A minibinder against the purine catabolism protein PucG

The binder covers a patch of PucG, from Thermaceae, where an exposed β-strand edge lies beside helices. The strand offers backbone hydrogen bonds, and the surface around it mixes small hydrophobic side chains with glutamate, arginine and histidine.

Target sequence: MVLLTPGPTPIHPLVQAALARPMRGHLDPETLATNRRIRGYLEALFGAGEGALLAAMPGSGSLGMEAGLTNLASQGDAVLLLVNGTFGERMVEIAHAYGMHYTVLRAEPGQPIDPQAVQEALSRRQYQLVTLVHGETSTGVINPAAEIAALVREHGAYFMLDAVTTAAMMPLSMVEMGVDYAFTGSQKCLSAPPGLAPFALSRRGRERLGKAHVPGWYSDLTRVAVYWEQEGYFCTSPVLLHFALEEALRLALEEGLEKRYQRARRLYGQVLSLLEELGFSAYAAPEARLHTVLTVRPPQGWSEAEIRKGLYQRGVSVAGGIGPTAGKVLRLGLMGESAREEHYRAFFRALGEVMGKDGLEEAFLERAQPAAV

Starting binder: KTFVETVAPGVDLSAFKSAEEMKAFAEANPDKLSVYGDGDEDELEEYYDYLFFYYYYDFRRRR

Predicted structure:
């Protein structure tokens, strides 16, 4: 099975081998040393700066999202939620569930958040916290996070970034951008197994923790810091997942984030170019295409369900749309280990069989080769 | 057109029976639900239709 969903992804053999290491106690010296290396890698991954809290919570990326909201905003605080797809809408659901005083600013699906609209909202009232999904997995849109972060900083609000589809597959700097909290899922661009939510909380964000009532016990970042920084007991951690996460982080940083960005960007362009010749079209606006999730409408005469089923029967797993794109698109993962030429060779071989078109693998290879020019 | 809604703690937006009811509630209770934007009245009514669908069907279905 060639796994091209937008997370989970294929797992590198060294990451897979880390899961088979002997079990250790979560407070054993080997585990604590692994955690220290993870913290160092996460600092580099997020560009979090001195004094940041760096950790990985046992849970999905949704735990990372929930923790950001509940630790940076108290129940009476005003929160601005910037929404252009399903994961932005999940922030609304969480804010509603916790009884927050929230404001929702939306962009149309397929479009990025408009910084001018953000500026207007920030001028109309004071917010404690602004949230943004950097790359909307549901639409394949990347938002102008640096420009938005600058506006948020000018108005004195904290800024939370969902970096689930961007962390580990492009350079990020929380310090340079003015981000106070960023998080991801271990099974996304890092291509680790699912089960951990890595995050960074800025020094500025940490100063907030002592001033807010955090309603969730498990997601209280002061308790997370007991384990990750003070090396004390909070709760049992999934040690084998720590070993796998460490290896995934090591590989990502060894390659370098700029090289990983260019790898995804190049492959995205090559895959999309050939798909467009076949009558597919990108869902995301041309100026705002997220390179880690290629979201395409099928050609006229084809449904996404037909193509997806035909690919699966031929050993290639891709995703359909969700939320605003449900039933309308295919979503192709270009995250960590899925962003590989050999996987997209297999994809085009299978797609050619589904569509009754010869030579697609060869056409793809010709596009993948010309980087020497 | 951009529209922005603000929701106070404790307001159950899934409890309205129509977009018209939601709009009337917002107009009578701006401290509990407010909507602003750069569209005309017809566009605002379309936004309330969207909000009603979102909070009644889509948002409720996800719970």
């Amino acid at each position: 099975m060639v796994l091209l969903t937008p997370g989970p992804t294929p797992i590198h053999p060294l990451v897979q081998a880390a899961l088979a290491r002997p079990m250790r106690g979560h407070l054993d010296p080997e585990t604590l040393a692994t955690n220290r290396r993870i913290r160092g890698y996460l600092e580099a991954l997020f560009g979090a700066g001195e004094g940041a809290l760096l950790a990985a919570m046992p849970g999905s990326g949704s735990l990372g999202m929930e923790a950001g909201l509940t630790n940076l905003a108290s129940q009476g605080d005003a929160v601005l939620l910037l929404v252009n797809g399903t994961f932005g809408e999940r922030m609304v659901e969480i804010a509603h569930a916790y009884g927050m005083h929230y404001t929702v600013l939306r962009a149309e699906p397929g479009q990025p958040i408009d910084p001018q609209a953000v500026q207007e909202a920030l001028s109309r009232r004071q917010y404690q916290l602004v949230t943004l999904v950097h790359g909307e997995t549901s639409t394949g849109v990347i938002n102008p996070a640096a420009e938005i972060a600058a506006l948020v900083r000018e108005h004195g609000a904290y800024f939370m970034l969902d970096a689930v589809t961007t962390a580990a597959m492009m350079p990020l700097s929380m310090v340079e951008m003015g981000v106070d909290y960023a998080f991801t899922g271990s099974q996304k661009c890092l291509s680790a197994p699912p089960g951990l939510a890595p995050f960074a909380l800025s020094r500025r964000g940490r100063e907030r923790l002592g001033k807010a009532h955090v309603p969730g016990w498990y997601s209280d970042l002061t308790r997370v810091a007991v384990y990750w920084e003070q090396e004390g007991y909070f709760c049992t951690s999934p040690v084998l997942l720590h070993f796998a996460l460490e290896e995934a982080l090591r590989l990502a940083l060894e390659e370098g984030l700029e090289k990983r960005y260019q790898r995804a960007r190049r492959l995205y362009g090559q895959v999309l170019s050939l798909l467009e010749e076949l009558g597919f079209s990108a869902y995301a606006a041309p100026e705002a295409r997220l390179h880690t999730v290629l979201t395409v409408r099928p050609p006229q005469g084809w449904s996404e369900a037909e193509i997806r089923k035909g690919l699966y029967q031929r050993g290639v797993s891709v995703a359909g749309g969700i939320g605003p794109t449900a039933g309308k698109v295919l979503r192709l993962g270009l995250m960590g280990e899925s962003a590989r030429e050999e996987h997209y060779r297999a994809f085009f071989r299978a797609l050619g069989e589904v569509m009754g078109k010869d030579g697609l693998e060869e056409a793809f290879l010709e596009r993948a080769q010309p980087a020497a020019v | 057109k951009t529209f922005v809604e603000t929701v106070a703690p404790g307001v159950d937006l899934s409890a309205f029976k129509s977009a018209e009811e939601m709009k009337a509630f917002a107009e009578a209770n701006p401290d509990k639900l407010s909507v602003y934007g750069d569209g005309d009245e017809d566009e605002l009514e379309e936004y309330y239709d969207y909000l009603f669908f979102y909070y009644y069907y889509d948002f409720r279905r996800r719970r």

The binder has 63 residues, so every higher residue number below belongs to the target. Its first strand pairs with the target strand at Tyr102 and Val104, while its second helix lies across Arg106 and the target helix bearing Glu89, Val92, Glu93 and His96. All complexes here are computed models, and the outcomes drawn from them are predictions, not measurements. Each round modifies the best design so far, called the reference.

Round 1 puts tryptophan in place of Tyr36, which rests against target Arg124. The variant ranks far lower, and the model cannot place it reliably. The larger ring may fit poorly beside the arginine.

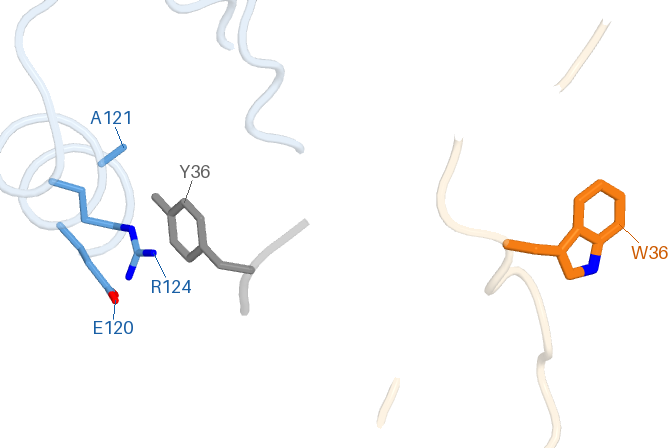
Tryptophan in place of Tyr36, overlaid on the reference pose near Arg124, with the old side chain gray, the new one orange and target residues blue. The close-ups each come from a single predicted structure, whose polar contacts are dashed; the discussion ignores those that don't recur across predictions.

Round 2 puts asparagine in place of Val7, arginine in place of Leu13 and tryptophan in place of Tyr54. Val7 pairs with and lies against target Tyr102, which Leu13 grazes, and Tyr54 meets Glu89. The calculation strongly disfavors the set. No dependable complex emerges, and the three effects cannot be separated.

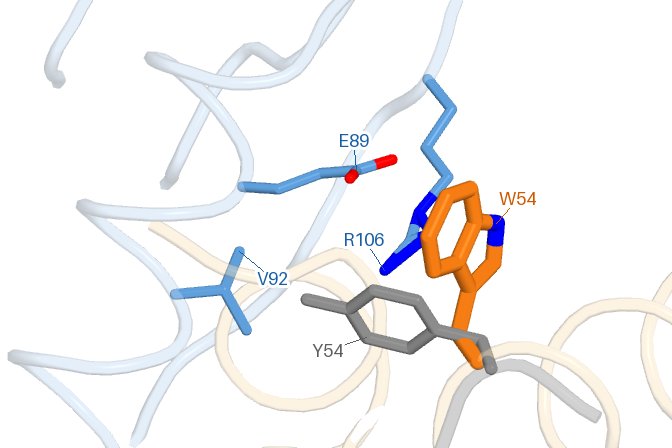
Tryptophan in place of Tyr54, overlaid on the reference pose near target Glu89, Val92 and Arg106.

Round 3 brings lysine in place of Glu5, alanine in place of Tyr36 and tyrosine in place of Asp58. Glu5 pairs with target Val104 and forms a salt bridge to Arg106, Tyr36 meets Arg124, and Asp58 has no lasting contact. This design is expected to be a much weaker binder. Its position is uncertain, but charge repulsion at Arg106 and loss of the ring beside Arg124 could both contribute.

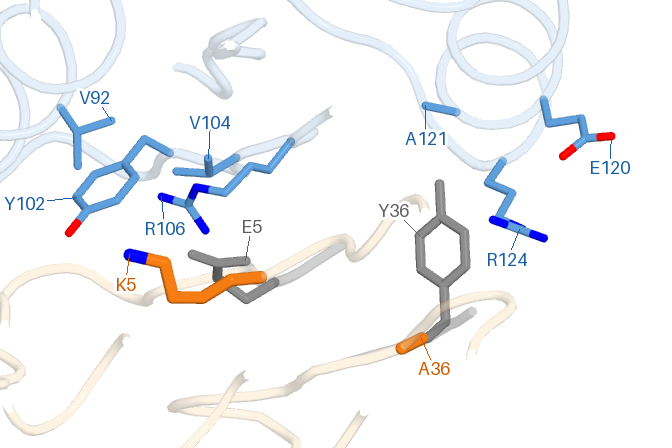
Binder Lys5 and Ala36 substitutions, with target Val104, Arg106 and Arg124.

Round 4 puts glutamate in place of Tyr47, threonine in place of Tyr50 and glutamine in place of Tyr55. Tyr50 hydrogen-bonds to target Arg106, Tyr47 brushes it, and Tyr55 skims Val92, Tyr102 and Val104. The variant underperforms badly in silico. It finds no convincing placement, perhaps because so much aromatic surface disappears at once.

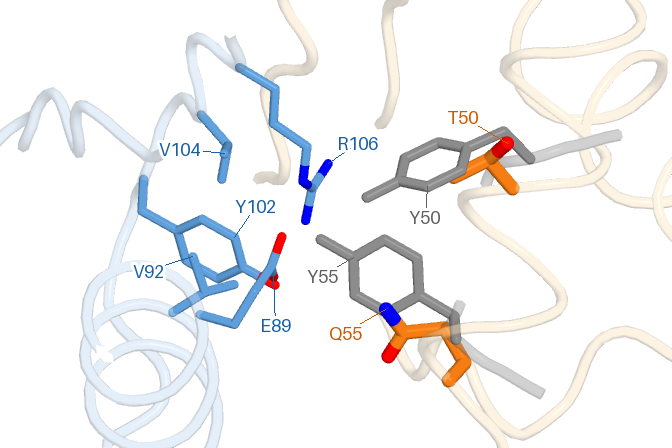
Binder Thr50 and Gln55 substitutions, with target Glu89, Tyr102 and Arg106.

Round 5 tries tyrosine in place of Glu5, the partner of target Val104 and Arg106. The calculation favors it, and it becomes the reference. Tyr5 keeps the backbone hydrogen bond and packing with Val104. The salt bridge goes, while binder Tyr54 gains a hydrogen bond to Arg106. A ring may cover this partly hydrophobic strand better than a carboxylate does.

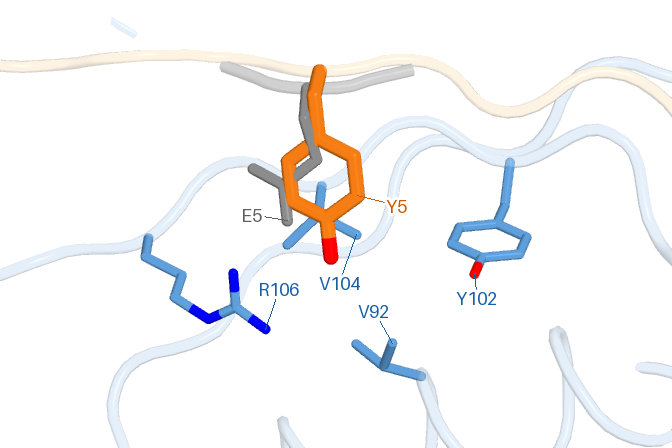
Tyrosine in place of Glu5, with target Val104 and Arg106.

Round 6 combines leucine in place of Tyr5, tyrosine in place of Ser14 and leucine in place of Met22. Tyr5 lies on target Val104, loop residue Ser14 grazes His96, and Met22, in the first helix, makes no regular contact. The combination ranks far lower, leaving no trustworthy interface to interpret.

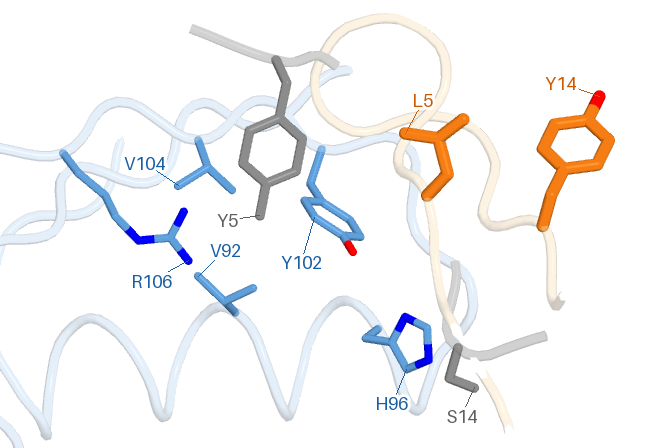
Binder Leu5 and Tyr14 substitutions, overlaid on the reference pose near target His96 and Val104.

Round 7 isolates tyrosine in place of Ser14, at the fringe of target His96. This alone is expected to reduce affinity sharply. The binder's placement is again unresolved; possibly the loop cannot accommodate a bulky ring.

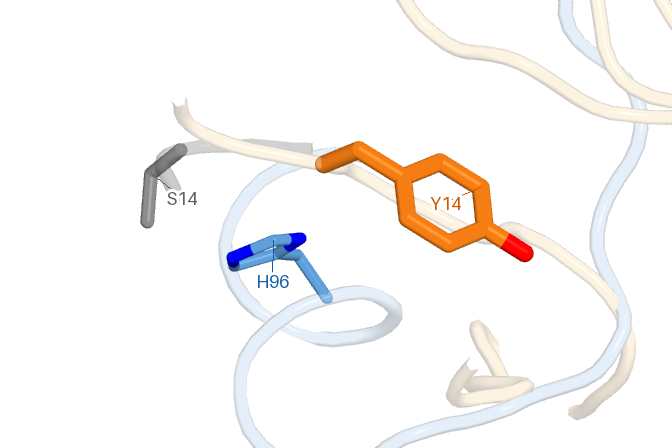
Tyrosine in place of Ser14, overlaid on the reference pose near target His96.

Round 8 puts histidine in place of Tyr54, which contacts target Glu89, Val92 and Arg106 and hydrogen-bonds to both charged residues. The variant ranks lower. His54 keeps only the bond to Glu89, although binder Tyr47 gains one to Arg106. The smaller, more polar ring probably covers the target helix less well.

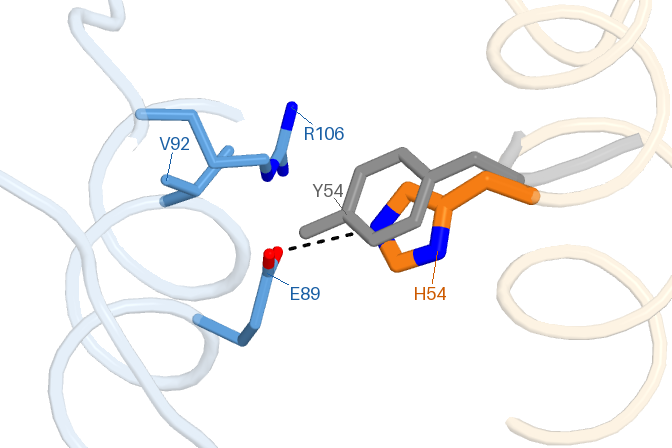
Histidine in place of Tyr54, with target Glu89, Val92 and Arg106.

Round 9 tests serine in place of Tyr5, whose ring adjoins target Val104. It is strongly disfavored by the calculation. The backbone bond survives, but the packing with Val104 and the bond from Tyr54 to Arg106 are lost. Binder Thr2 and Phe3 gain contacts, which apparently cannot make up for the missing ring.

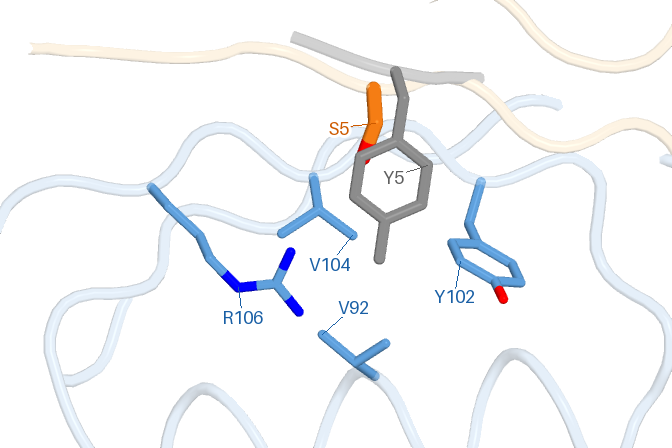
Serine in place of Tyr5, with target Tyr102 and Val104.

Round 10 sets arginine in place of Tyr5, again opposite target Val104. A much weaker binder is expected. Arg5 preserves both pairing and packing, though Tyr54 loses its bond to Arg106. A positive charge near that target arginine may be the larger cost.

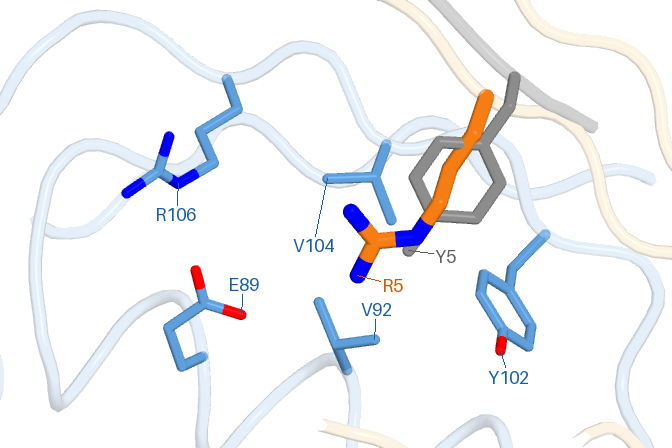
Arginine in place of Tyr5, with target Glu89, Val104 and Arg106.

Round 11 puts leucine in place of Tyr55, which in this reference leans on target His96 and hydrogen-bonds to Tyr102. The design underperforms in silico. Leu55 holds neither contact, presumably because it lacks the reach and the hydroxyl of tyrosine.

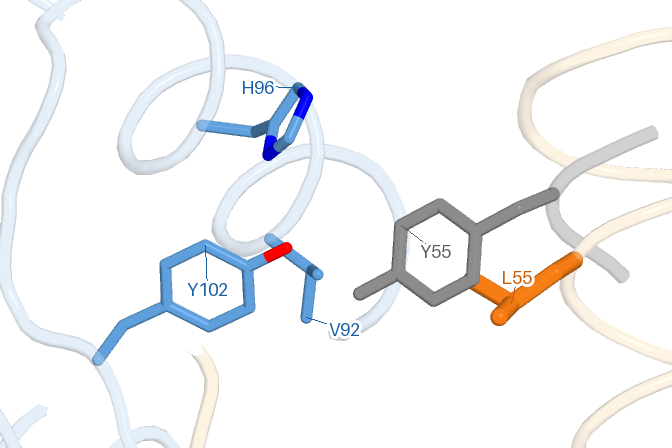
Leucine in place of Tyr55, with target Val92, His96 and Tyr102.

Round 12 examines leucine alone in place of Tyr5, the neighbor of target Val104. It ranks lower. Leu5 retains both interactions with Val104, but binder Tyr50 and Tyr54 lose their hydrogen bonds to the target. Hydrophobic character alone seems an incomplete replacement for tyrosine.

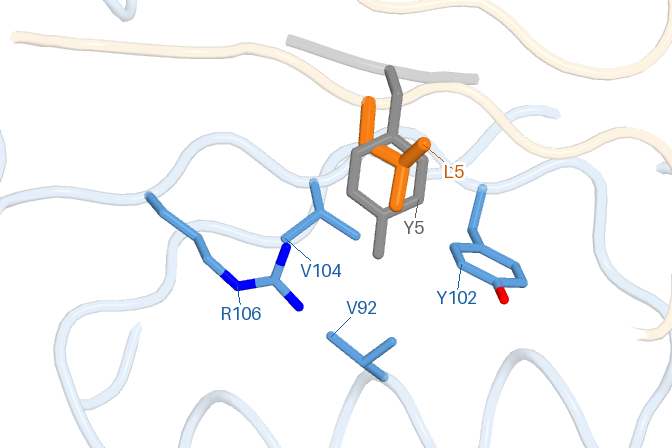
Leucine in place of Tyr5, with target Val104 and Arg106.

Round 13 joins leucine in place of Tyr5 with phenylalanine in place of Tyr48 and tyrosine in place of Asp49. Of these, only Tyr5 consistently engages the target, at Val104. The set is expected to reduce affinity. Leu5 keeps just its backbone bond, and the two new helix residues form no lasting contacts that might compensate.

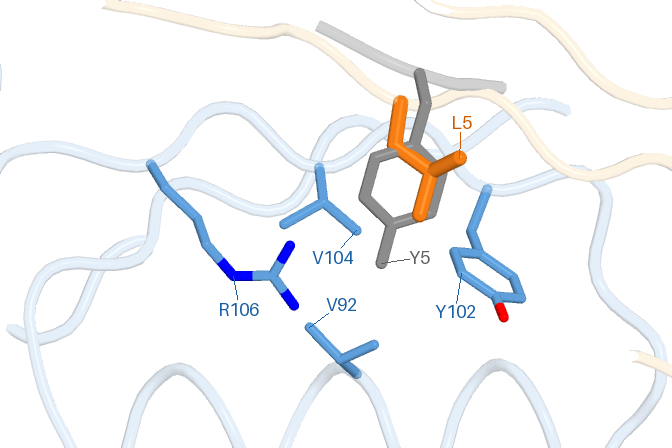
Leucine in place of Tyr5, with target Val92, Tyr102 and Val104.

Round 14 puts phenylalanine in place of Tyr47, which only brushes target Arg106. The variant outperforms the reference in silico and replaces it. Phe47 has no persistent contact. Binder Thr6 and Pro9 settle against Thr103 and Gly99, respectively, while Tyr54 loses both hydrogen bonds, suggesting that they are dispensable. These shifts do not clearly explain the gain.

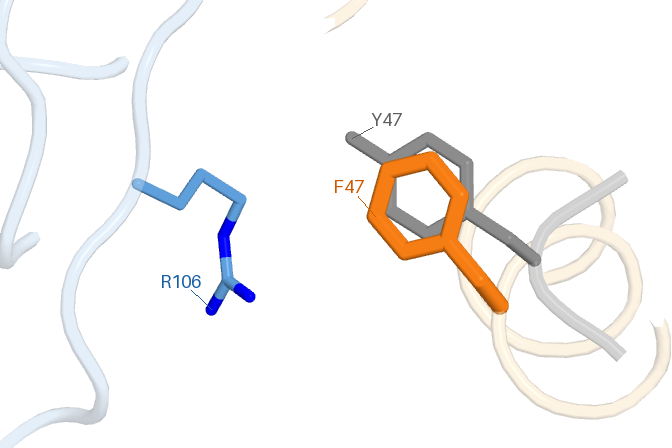
Phenylalanine in place of Tyr47, with target Arg106.

Round 15 introduces proline in place of Ala8, phenylalanine in place of Tyr54 and asparagine in place of Asp58. Loop residue Ala8 touches target His101, Tyr54 rests on Glu89, and Asp58 has no regular partner. The calculation favors the trio, and all are carried forward. Pro8 only skims Met100 and His101, but Phe54 spans Glu89, Val92 and Glu93, and Asn58 meets Glu93. Binder Phe3 and Phe47 also engage Arg106, and Tyr50 bonds to Glu89. Broader ring contact and less negative charge near Glu93 may help, though no single substitution can be credited.

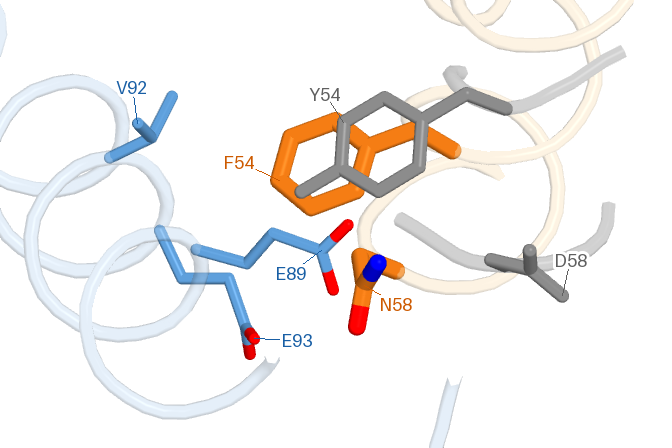
Binder Phe54 and Asn58 substitutions, with target Glu89, Val92 and Glu93.

Round 16 puts isoleucine in place of Phe47, which now lies against target Arg106. The variant ranks lower. Ile47 loses that contact, and binder Tyr50 loses its packing with Glu89. A flat ring probably suits the arginine better than a branched chain does.

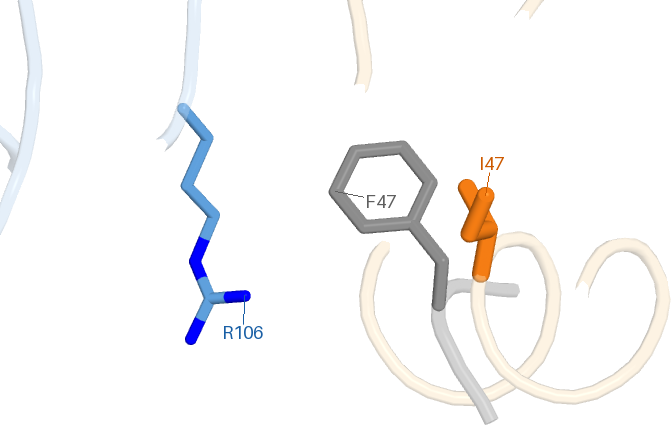
Isoleucine in place of Phe47, with target Arg106.

The best design is that of round 15, which carries Tyr5, Pro8, Phe47, Phe54 and Asn58. Its interface is modeled with confidence, and it is expected to be a much stronger binder than the starting design.

Final binder: KTFVYTVPPGVDLSAFKSAEEMKAFAEANPDKLSVYGDGDEDELEEFYDYLFFFYYYNFRRRR

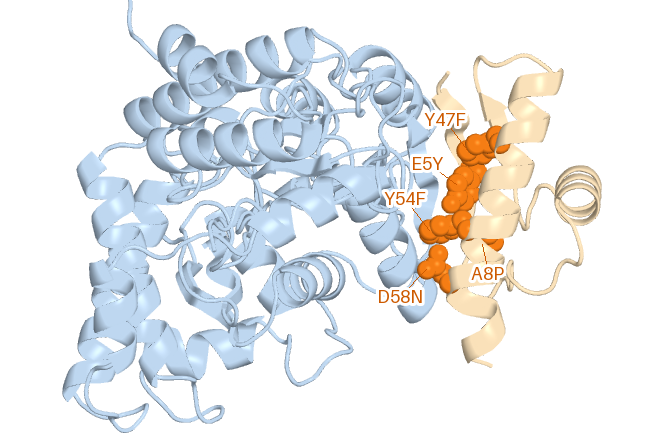
The final complex, with the target pale blue, the binder pale orange and substituted side chains as orange spheres.

Against this surface, the predictions favor a paired strand backed by an aromatic helix. Binder residues 3, 5 and 7 make backbone bonds to target Arg106, Val104 and Tyr102, and position 5 prefers tyrosine to glutamate, leucine, serine or arginine. On the helix, the favored arrangement has Phe47 and Tyr50 against Arg106, Phe54 over Val92 and the nearby glutamates, and Tyr55 reaching His96 and Tyr102. Neutral Asn58 sits beside Glu93, although it and Phe54 are supported only as a set with Pro8. The predictions also favor keeping Tyr36 against Arg124. They argue against tryptophan there, a bulky ring at position 14, positive charge at position 5, and exchanging the helix's contacting rings for aliphatic or smaller polar side chains.